# Varying a nanobody against a GNAT superfamily N-acetyltransferase

A binder for this site on an Actinomycetes N-acetyltransferase of the GNAT superfamily had to match a chemically mixed surface. A loop placed proline, tyrosine and valine between negatively charged glutamates, while a helix and a strand each offered their own blend of polar and nonpolar groups. The problem was to cover the nonpolar parts without taking water from polar groups and leaving them unpartnered.

Nothing here was measured: the structures were computed, and the effects on binding are a prediction model's presumably sensible guesses.

Target sequence: MSDIKIRRTVETDIPTVLKMGDDAVSWLVSQGRTGQWGEKPWTGNQAITQKMHARLTTCEFYLAEIDGEPAGALAVSREAQPYVAVAEEPELYVQFLITAGAFRGHGVGARLLAHARERAEAWGVAQVRVDCYAGDDRKLVAFYVSQGFAPIETFTVGEKNWPGQLLGYRL

Starting nanobody: EVQLVESGGGLVQPGGSLTLSCAASGFTLSLYDVAWYRQAPGKKRELVAFISTEDDTRYMDSVKGRFTISRDNAKNSVYLQMNSLRAEDTAVYYCAAKGPFEPHRSWGQGTLVTVSS

Predicted starting complex, target first:
Amino acid sequence: MSDIKIRRTVETDIPTVLKMGDDAVSWLVSQGRTGQWGEKPWTGNQAITQKMHARLTTCEFYLAEIDGEPAGALAVSREAQPYVAVAEEPELYVQFLITAGAFRGHGVGARLLAHARERAEAWGVAQVRVDCYAGDDRKLVAFYVSQGFAPIETFTVGEKNWPGQLLGYRL
Amino acid sequence: EVQLVESGGGLVQPGGSLTLSCAASGFTLSLYDVAWYRQAPGKKRELVAFISTEDDTRYMDSVKGRFTISRDNAKNSVYLQMNSLRAEDTAVYYCAAKGPFEPHRSWGQGTLVTVSS
Repeated sequence: MSDIKIRRTVETDIPTVLKMGDDAVSWLVSQGRTGQWGEKPWTGNQAITQKMHARLTTCEFYLAEIDGEPAGALAVSREAQPYVAVAEEPELYVQFLITAGAFRGHGVGARLLAHARERAEAWGVAQVRVDCYAGDDRKLVAFYVSQGFAPIETFTVGEKNWPGQLLGYRL
Repeated sequence: EVQLVESGGGLVQPGGSLTLSCAASGFTLSLYDVAWYRQAPGKKRELVAFISTEDDTRYMDSVKGRFTISRDNAKNSVYLQMNSLRAEDTAVYYCAAKGPFEPHRSWGQGTLVTVSS
């Protein structure tokens, strides 16, 4: 039985996180799903790389492992993304969540969200919030709902109207 | 010292227009995501408009089509063009900027917009 271990992300993990993104983008493209993350790899992208490094100091940034193999990553912080509504109560905001394709079906996403809720309790905040891509028949929204999150509002970003969903979990 | 200063608020009749500006000093605003928020008395602060470092924008539904956020890197400023103003747009308007290496947003002091007939 595989155990999911969660530890802090360190700088030398960043290439591994970028690789998870590369694999996720490649898989989405193979499914004809280019709306969430486009078609370009994350490795070699300066803006994405800078954002990942910035998370080491601006977030609690975690790596999930199964038998020493990278299985996912989570970054959480006390402030929401600037493109969503301000929280009415103190919060933990899920800034970034990814699961490695090699571990699909192992419950890594659910385990990382459970970890986020544990951290929110430790912070003494009232809620956890997250936003996600709302396209692809709302598959990602359904995942968060299955984890006990409730939809708050929909939004769009940019000229291509990237569809987003803000969700919340009350503690 | 890093500072954001809003200006351009004032009293305007319904249907009028105002341009708010958010000028940055002590940092290069083109490297920051910027948002306008507003807060009416007794109400919660709400997002009005957002512009990313890549110039992707977002607007709250009630202002979409009436308000336009834009960036002028030469003046190190972000603007909110507000047209077809309504009484419910009355609020203090704040700009906020968030950079990738900063854990918290920087806020301006706010500028009052009053829409009254």

Residues are numbered sequentially along each chain, not by an antibody scheme. Each step made one mutation in the reference, meaning the best design so far, which at first was the starting nanobody.

Step 1. His104 to Arg, in the binder's CDR3 loop, left predicted binding essentially unchanged. The histidine had touched the target's Glu79 and hydrogen-bonded to it, whereas arginine kept the contact without the bond. Elsewhere, binder Arg58 gained contact with target Val157, and binder Trp107 with target Val86. A positive charge beside a glutamate thus brought no automatic benefit, and the reference kept His104.

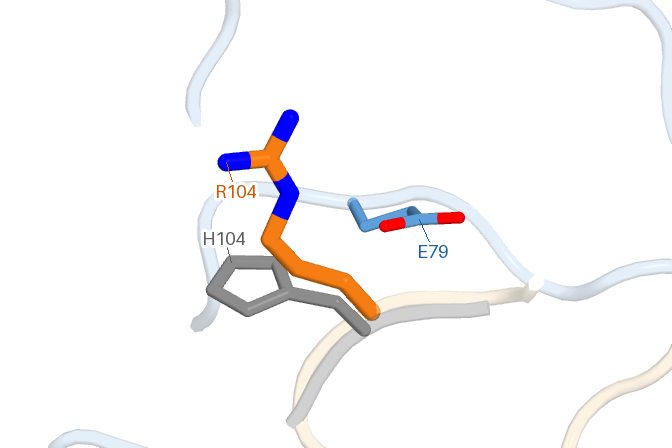
His104 to Arg beside target Glu79, with the old side chain in gray, the new one in orange and the target in blue. Each close-up shows one of several predicted models, with close polar atoms joined by dashes; the text goes by what most predictions agree on, which may be fewer bonds.

Step 2. Phe101 to Arg, also in CDR3, scored far below the reference and was dropped. The phenyl ring had rested against Ala54 in the target's helix, but the arginine variant could not be placed reliably on the target. Alanine offers only a methyl group, probably a poor partner for a flexible, charged side chain.

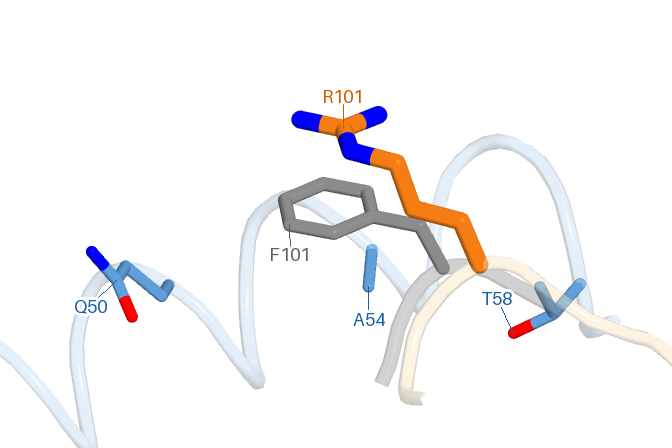
Phe101 to Arg, with target Gln50, Ala54 and Thr58.

Step 3. Phe50 to Thr, in CDR2, greatly reduced predicted binding. Phenylalanine had lain against Pro82 and Tyr83 of the target's loop, and without it no dependable complex was predicted. Aromatic rings pair well with proline and tyrosine, and the small, polar threonine presumably could not cover them. Phe50 stayed.

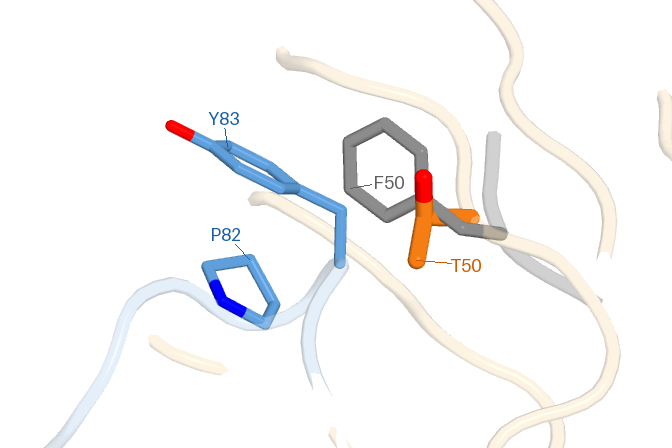
Phe50 to Thr, with target Pro82 and Tyr83.

Step 4. Phe50 to Leu also scored far below the reference. Leucine preserved the nonpolar character of the residue facing target Pro82 and Tyr83, yet the binder's placement became uncertain. Together with the threonine result, this suggested that the size and flat face of the ring mattered, so phenylalanine was retained.

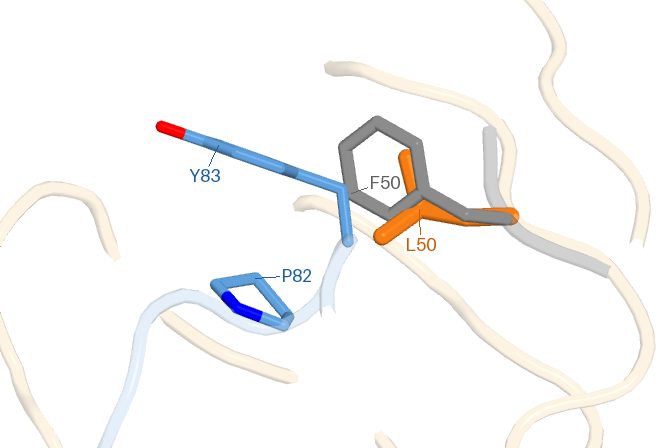
Phe50 to Leu, laid onto the earlier design's pose, with target Pro82 and Tyr83.

Step 5. With Arg105 to Phe, in CDR3, predicted binding fell sharply. Arginine had formed a salt bridge with the target's Glu79 and hydrogen-bonded to it through the backbone. The variant had no trustworthy bound arrangement and was set aside. Since phenylalanine offers the same backbone groups, losing the charge pair was the likelier cause.

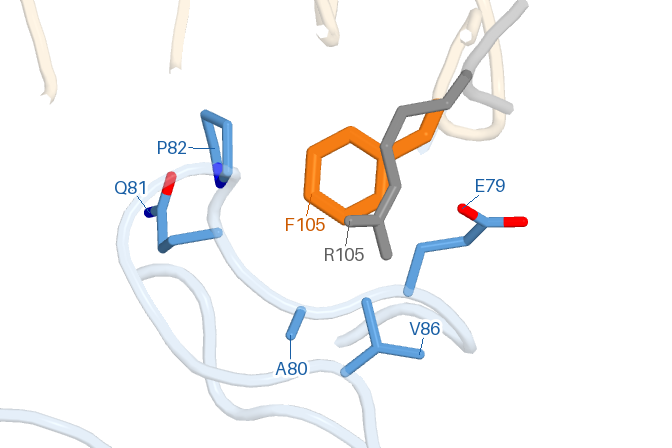
Arg105 to Phe, with target Glu79, Ala80, Gln81, Pro82 and Val86.

Step 6. Phe101 to Ile scored far below the reference and was not kept. The ring's contact with target Ala54 gave way to a complex too uncertain to interpret. Isoleucine is hydrophobic but shorter, and it branches close to the backbone, so it may have lacked the reach and breadth to meet the helix.

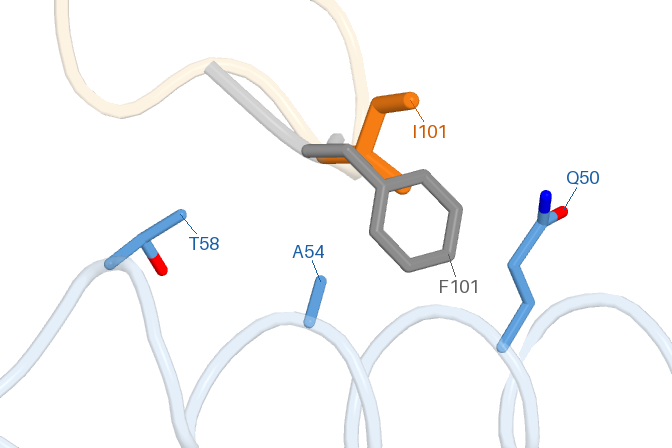
Phe101 to Ile, with target Gln50, Ala54 and Thr58.

Step 7. Phe101 to Trp improved predicted binding. Tryptophan kept the contact with target Ala54 and extended to Gln50, about a helical turn away, while the binder's framework residue Trp107 gained contact with target Val86. The larger indole ring plausibly covered more of the helix while preserving a flat aromatic face. This variant became the reference.

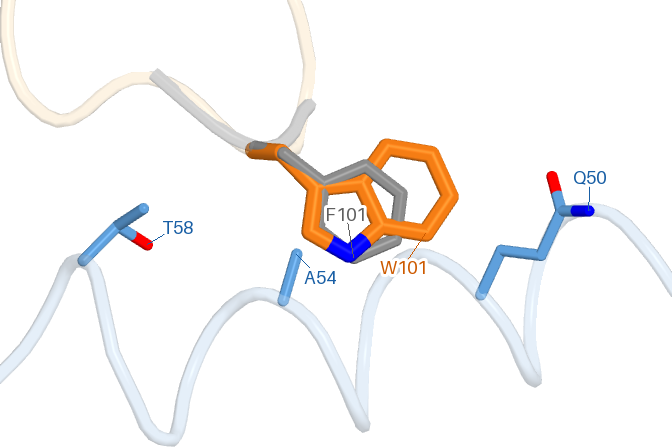
Phe101 to Trp, with target Gln50, Ala54 and Thr58.

Step 8. Trp101 to Leu scored far below the new reference. Where the indole had spanned target Gln50 and Ala54, leucine left the nanobody without a well-defined position. Because leucine branches farther out than isoleucine and also fared badly, the missing ring seemed a better explanation than the branch point. Trp101 remained.

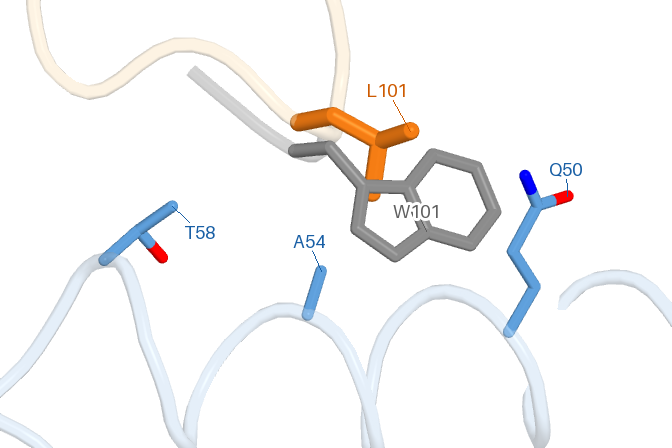
Trp101 to Leu, with target Gln50, Ala54 and Thr58.

Step 9. Arg58 to Tyr, in CDR2, reduced predicted binding by a wide margin. Arginine had linked the target's loop and strand, hydrogen-bonding to the Tyr83 backbone, forming a salt bridge with Glu153 and leaning against Phe155. The variant yielded no reliable complex and was discarded. Tyrosine can donate a hydrogen bond and meet another ring, but it probably could not replace arginine's charge and geometry.

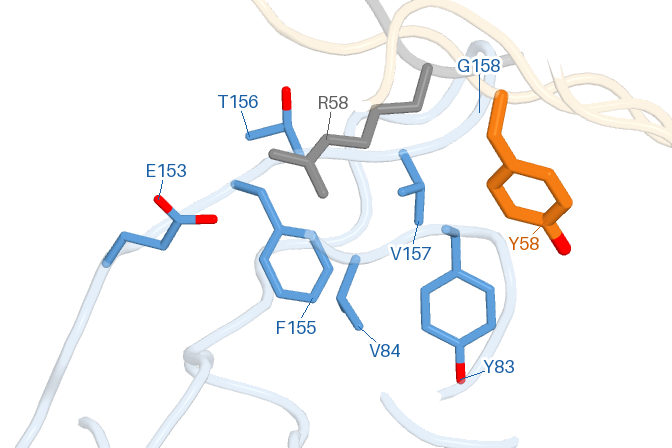
Arg58 to Tyr, with target residues including Tyr83, Glu153 and Phe155.

Step 10. Arg58 to Asp likewise scored far below the reference, which stayed as it was. No clear binding mode emerged to replace arginine's contacts with target Tyr83, Glu153 and Phe155. Aspartate was probably too short to span them, and its negative charge would be expected to repel the glutamate.

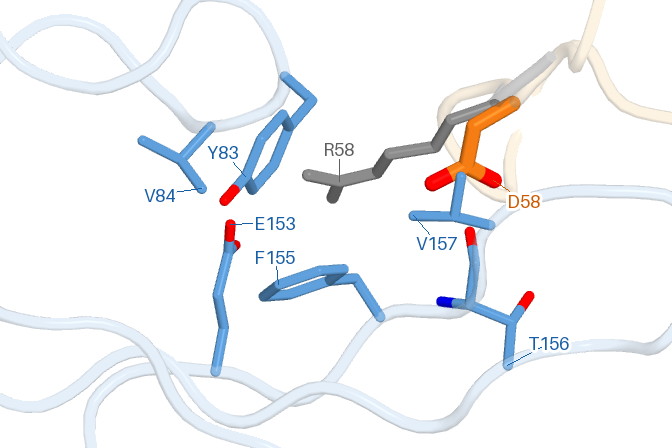
Arg58 to Asp, laid onto the earlier design's pose, with target residues including Tyr83, Glu153 and Phe155.

Step 11. After Arg58 to Leu, predicted binding was again much reduced. Leucine could in principle have met target Phe155, but it offered nothing to Glu153 or the Tyr83 backbone, and the modelled placement was unreliable. With aromatic, acidic and aliphatic replacements all scoring poorly, the position appeared to need arginine's combination of length, positive charge and hydrogen-bond donors. Arg58 was kept.

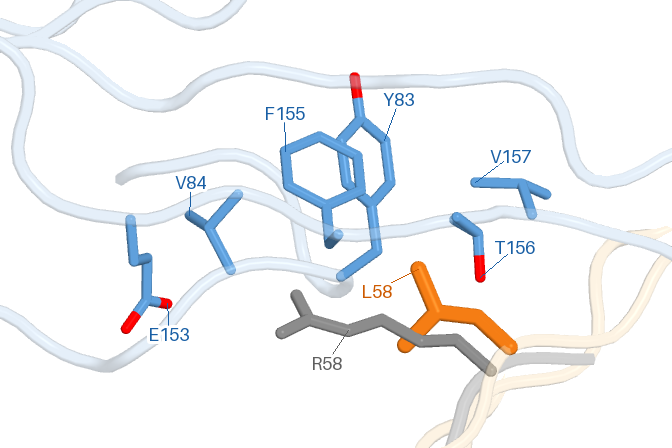
Arg58 to Leu, with target residues including Tyr83, Glu153 and Phe155.

Step 12. Trp101 to Met scored far below the reference and was rejected. Tryptophan had covered target Gln50 and Ala54, whereas the methionine variant could not be positioned with confidence. Even a long, adaptable nonpolar chain did not substitute, strengthening the inference that this patch of helix favored a broad, rigid ring.

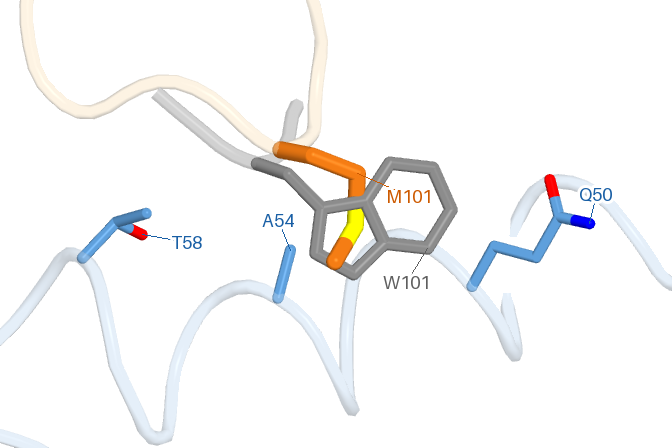
Trp101 to Met, with target Gln50, Ala54 and Thr58.

Step 13. Pro103 to Gly, in CDR3, caused a large drop in predicted binding. Proline had sat against the target's Thr58, and with glycine the bound arrangement became doubtful. Removing the side chain would both give up that contact and loosen the loop, and this step could not separate the effects. The reference kept proline.

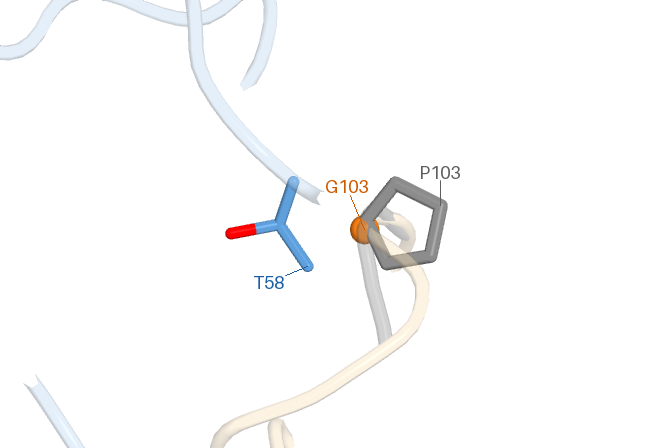
Pro103 to Gly, with target Thr58.

Step 14. Pro103 to Val scored about level with the reference. Valine touched target Thr58 as proline had, although the backbone hydrogen bond from binder Arg105 to target Glu79 was lost. Proline's ring therefore seemed dispensable if a compact nonpolar side chain took its place. With no clear gain, the mutation was not carried forward.

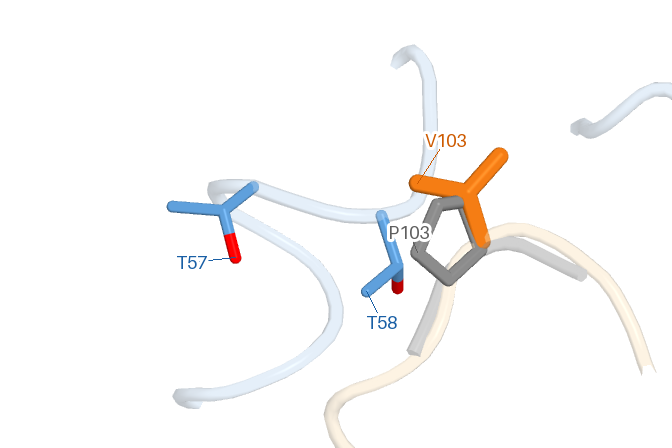
Pro103 to Val, with target Thr57 and Thr58.

Step 15. Pro100 to Leu, in CDR3, scored above the reference. Proline had only grazed target Ala54 and Thr58, while leucine settled against Gln50, Lys51 and Ala54. Glutamine and lysine have nonpolar stems beneath their polar tips, which may have suited leucine, and freeing the backbone from proline's constraint may also have helped. Leu100 joined Trp101 in the reference.

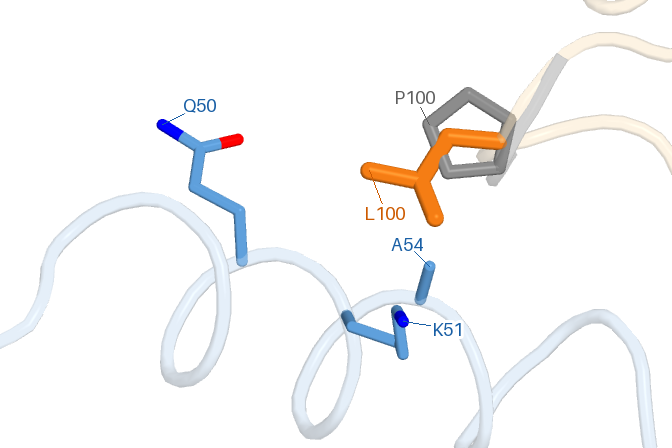
Pro100 to Leu, with target Gln50, Lys51 and Ala54.

Step 16. With Asp56 to Leu, in CDR2, predicted binding improved. Aspartate had contacted the target's Gly158, and leucine kept that contact while also reaching Val157 at the end of the strand. Neither target residue offers a countercharge, so a hydrophobic side chain was probably easier to bury there than a carboxylate. The mutation was carried forward.

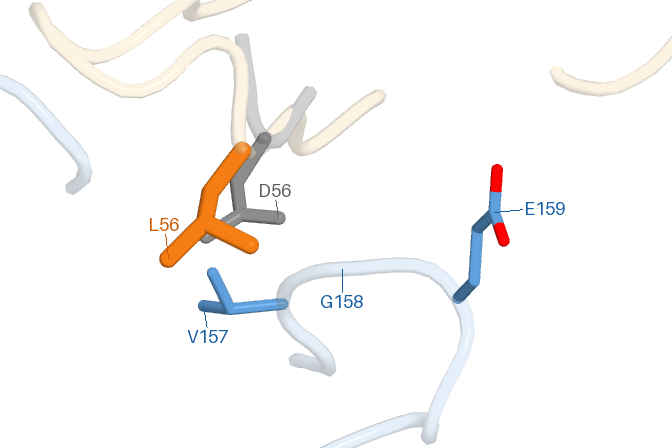
Asp56 to Leu, with target Val157, Gly158 and Glu159.

Step 17. Lys98 to Leu, in CDR3, scored far below the reference and was not adopted. Lysine had made only glancing contact with target Pro82, yet the variant gave no credible placement. The contacts did not explain so large a loss, though a role in shaping CDR3 was possible.

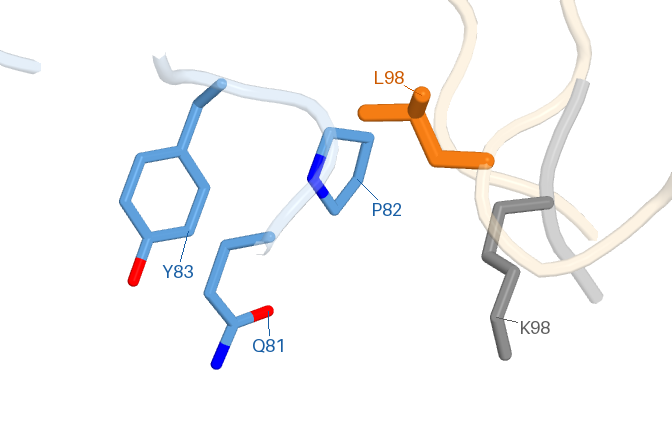
Lys98 to Leu, laid onto the earlier design's pose, with target Gln81, Pro82 and Tyr83.

The best design overall combined Asp56 to Leu, Pro100 to Leu and Phe101 to Trp. It scored far above the starting nanobody, and its interface was predicted with moderate confidence.

Final nanobody: EVQLVESGGGLVQPGGSLTLSCAASGFTLSLYDVAWYRQAPGKKRELVAFISTEDLTRYMDSVKGRFTISRDNAKNSVYLQMNSLRAEDTAVYYCAAKGLWEPHRSWGQGTLVTVSS

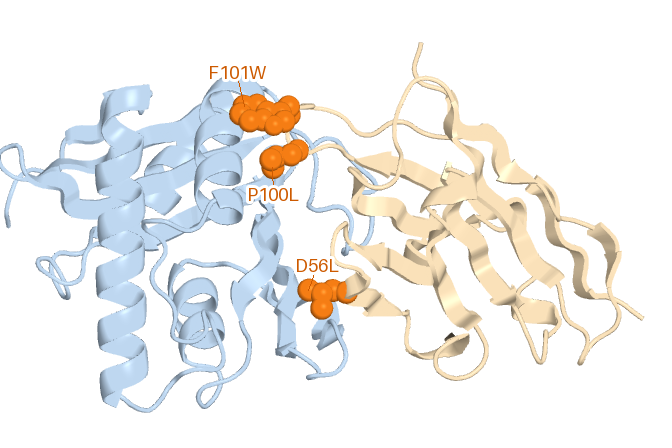
The whole final complex, with the target in pale blue, the binder in pale orange and the side chains that differ from the start as orange spheres.

Against the target's helix, the predictions favored broad nonpolar coverage from CDR3. Binder position 101 called for an aromatic ring, with tryptophan the best of those tried; in the final model it lay against target His53 and Ala54. Beside it, Leu100 covered target Gln50, Lys51 and Ala54, and either proline or valine at 103 served against target Thr58.

Along the target's loop and strand, the predictions favored an aromatic Phe50 over target Pro82 and Tyr83, and a hydrophobic Leu56 beside target Val157. They also favored arginines at binder positions 58 and 105, paired with target Glu153 and Glu79 respectively. The binder's framework residues Tyr37, Leu47 and Trp107 lined the loop, and its Lys44 formed a salt bridge with target Glu88, although none of these was varied.

The changes to avoid, by these predictions, were replacing the rings at 50 and 101 with nonaromatic side chains, removing either of those arginines, putting glycine at 103 and exchanging Lys98 for leucine. Predicted binding improved where a larger, mostly nonpolar side chain extended an existing contact while the aromatic contacts and charge pairs stayed in place.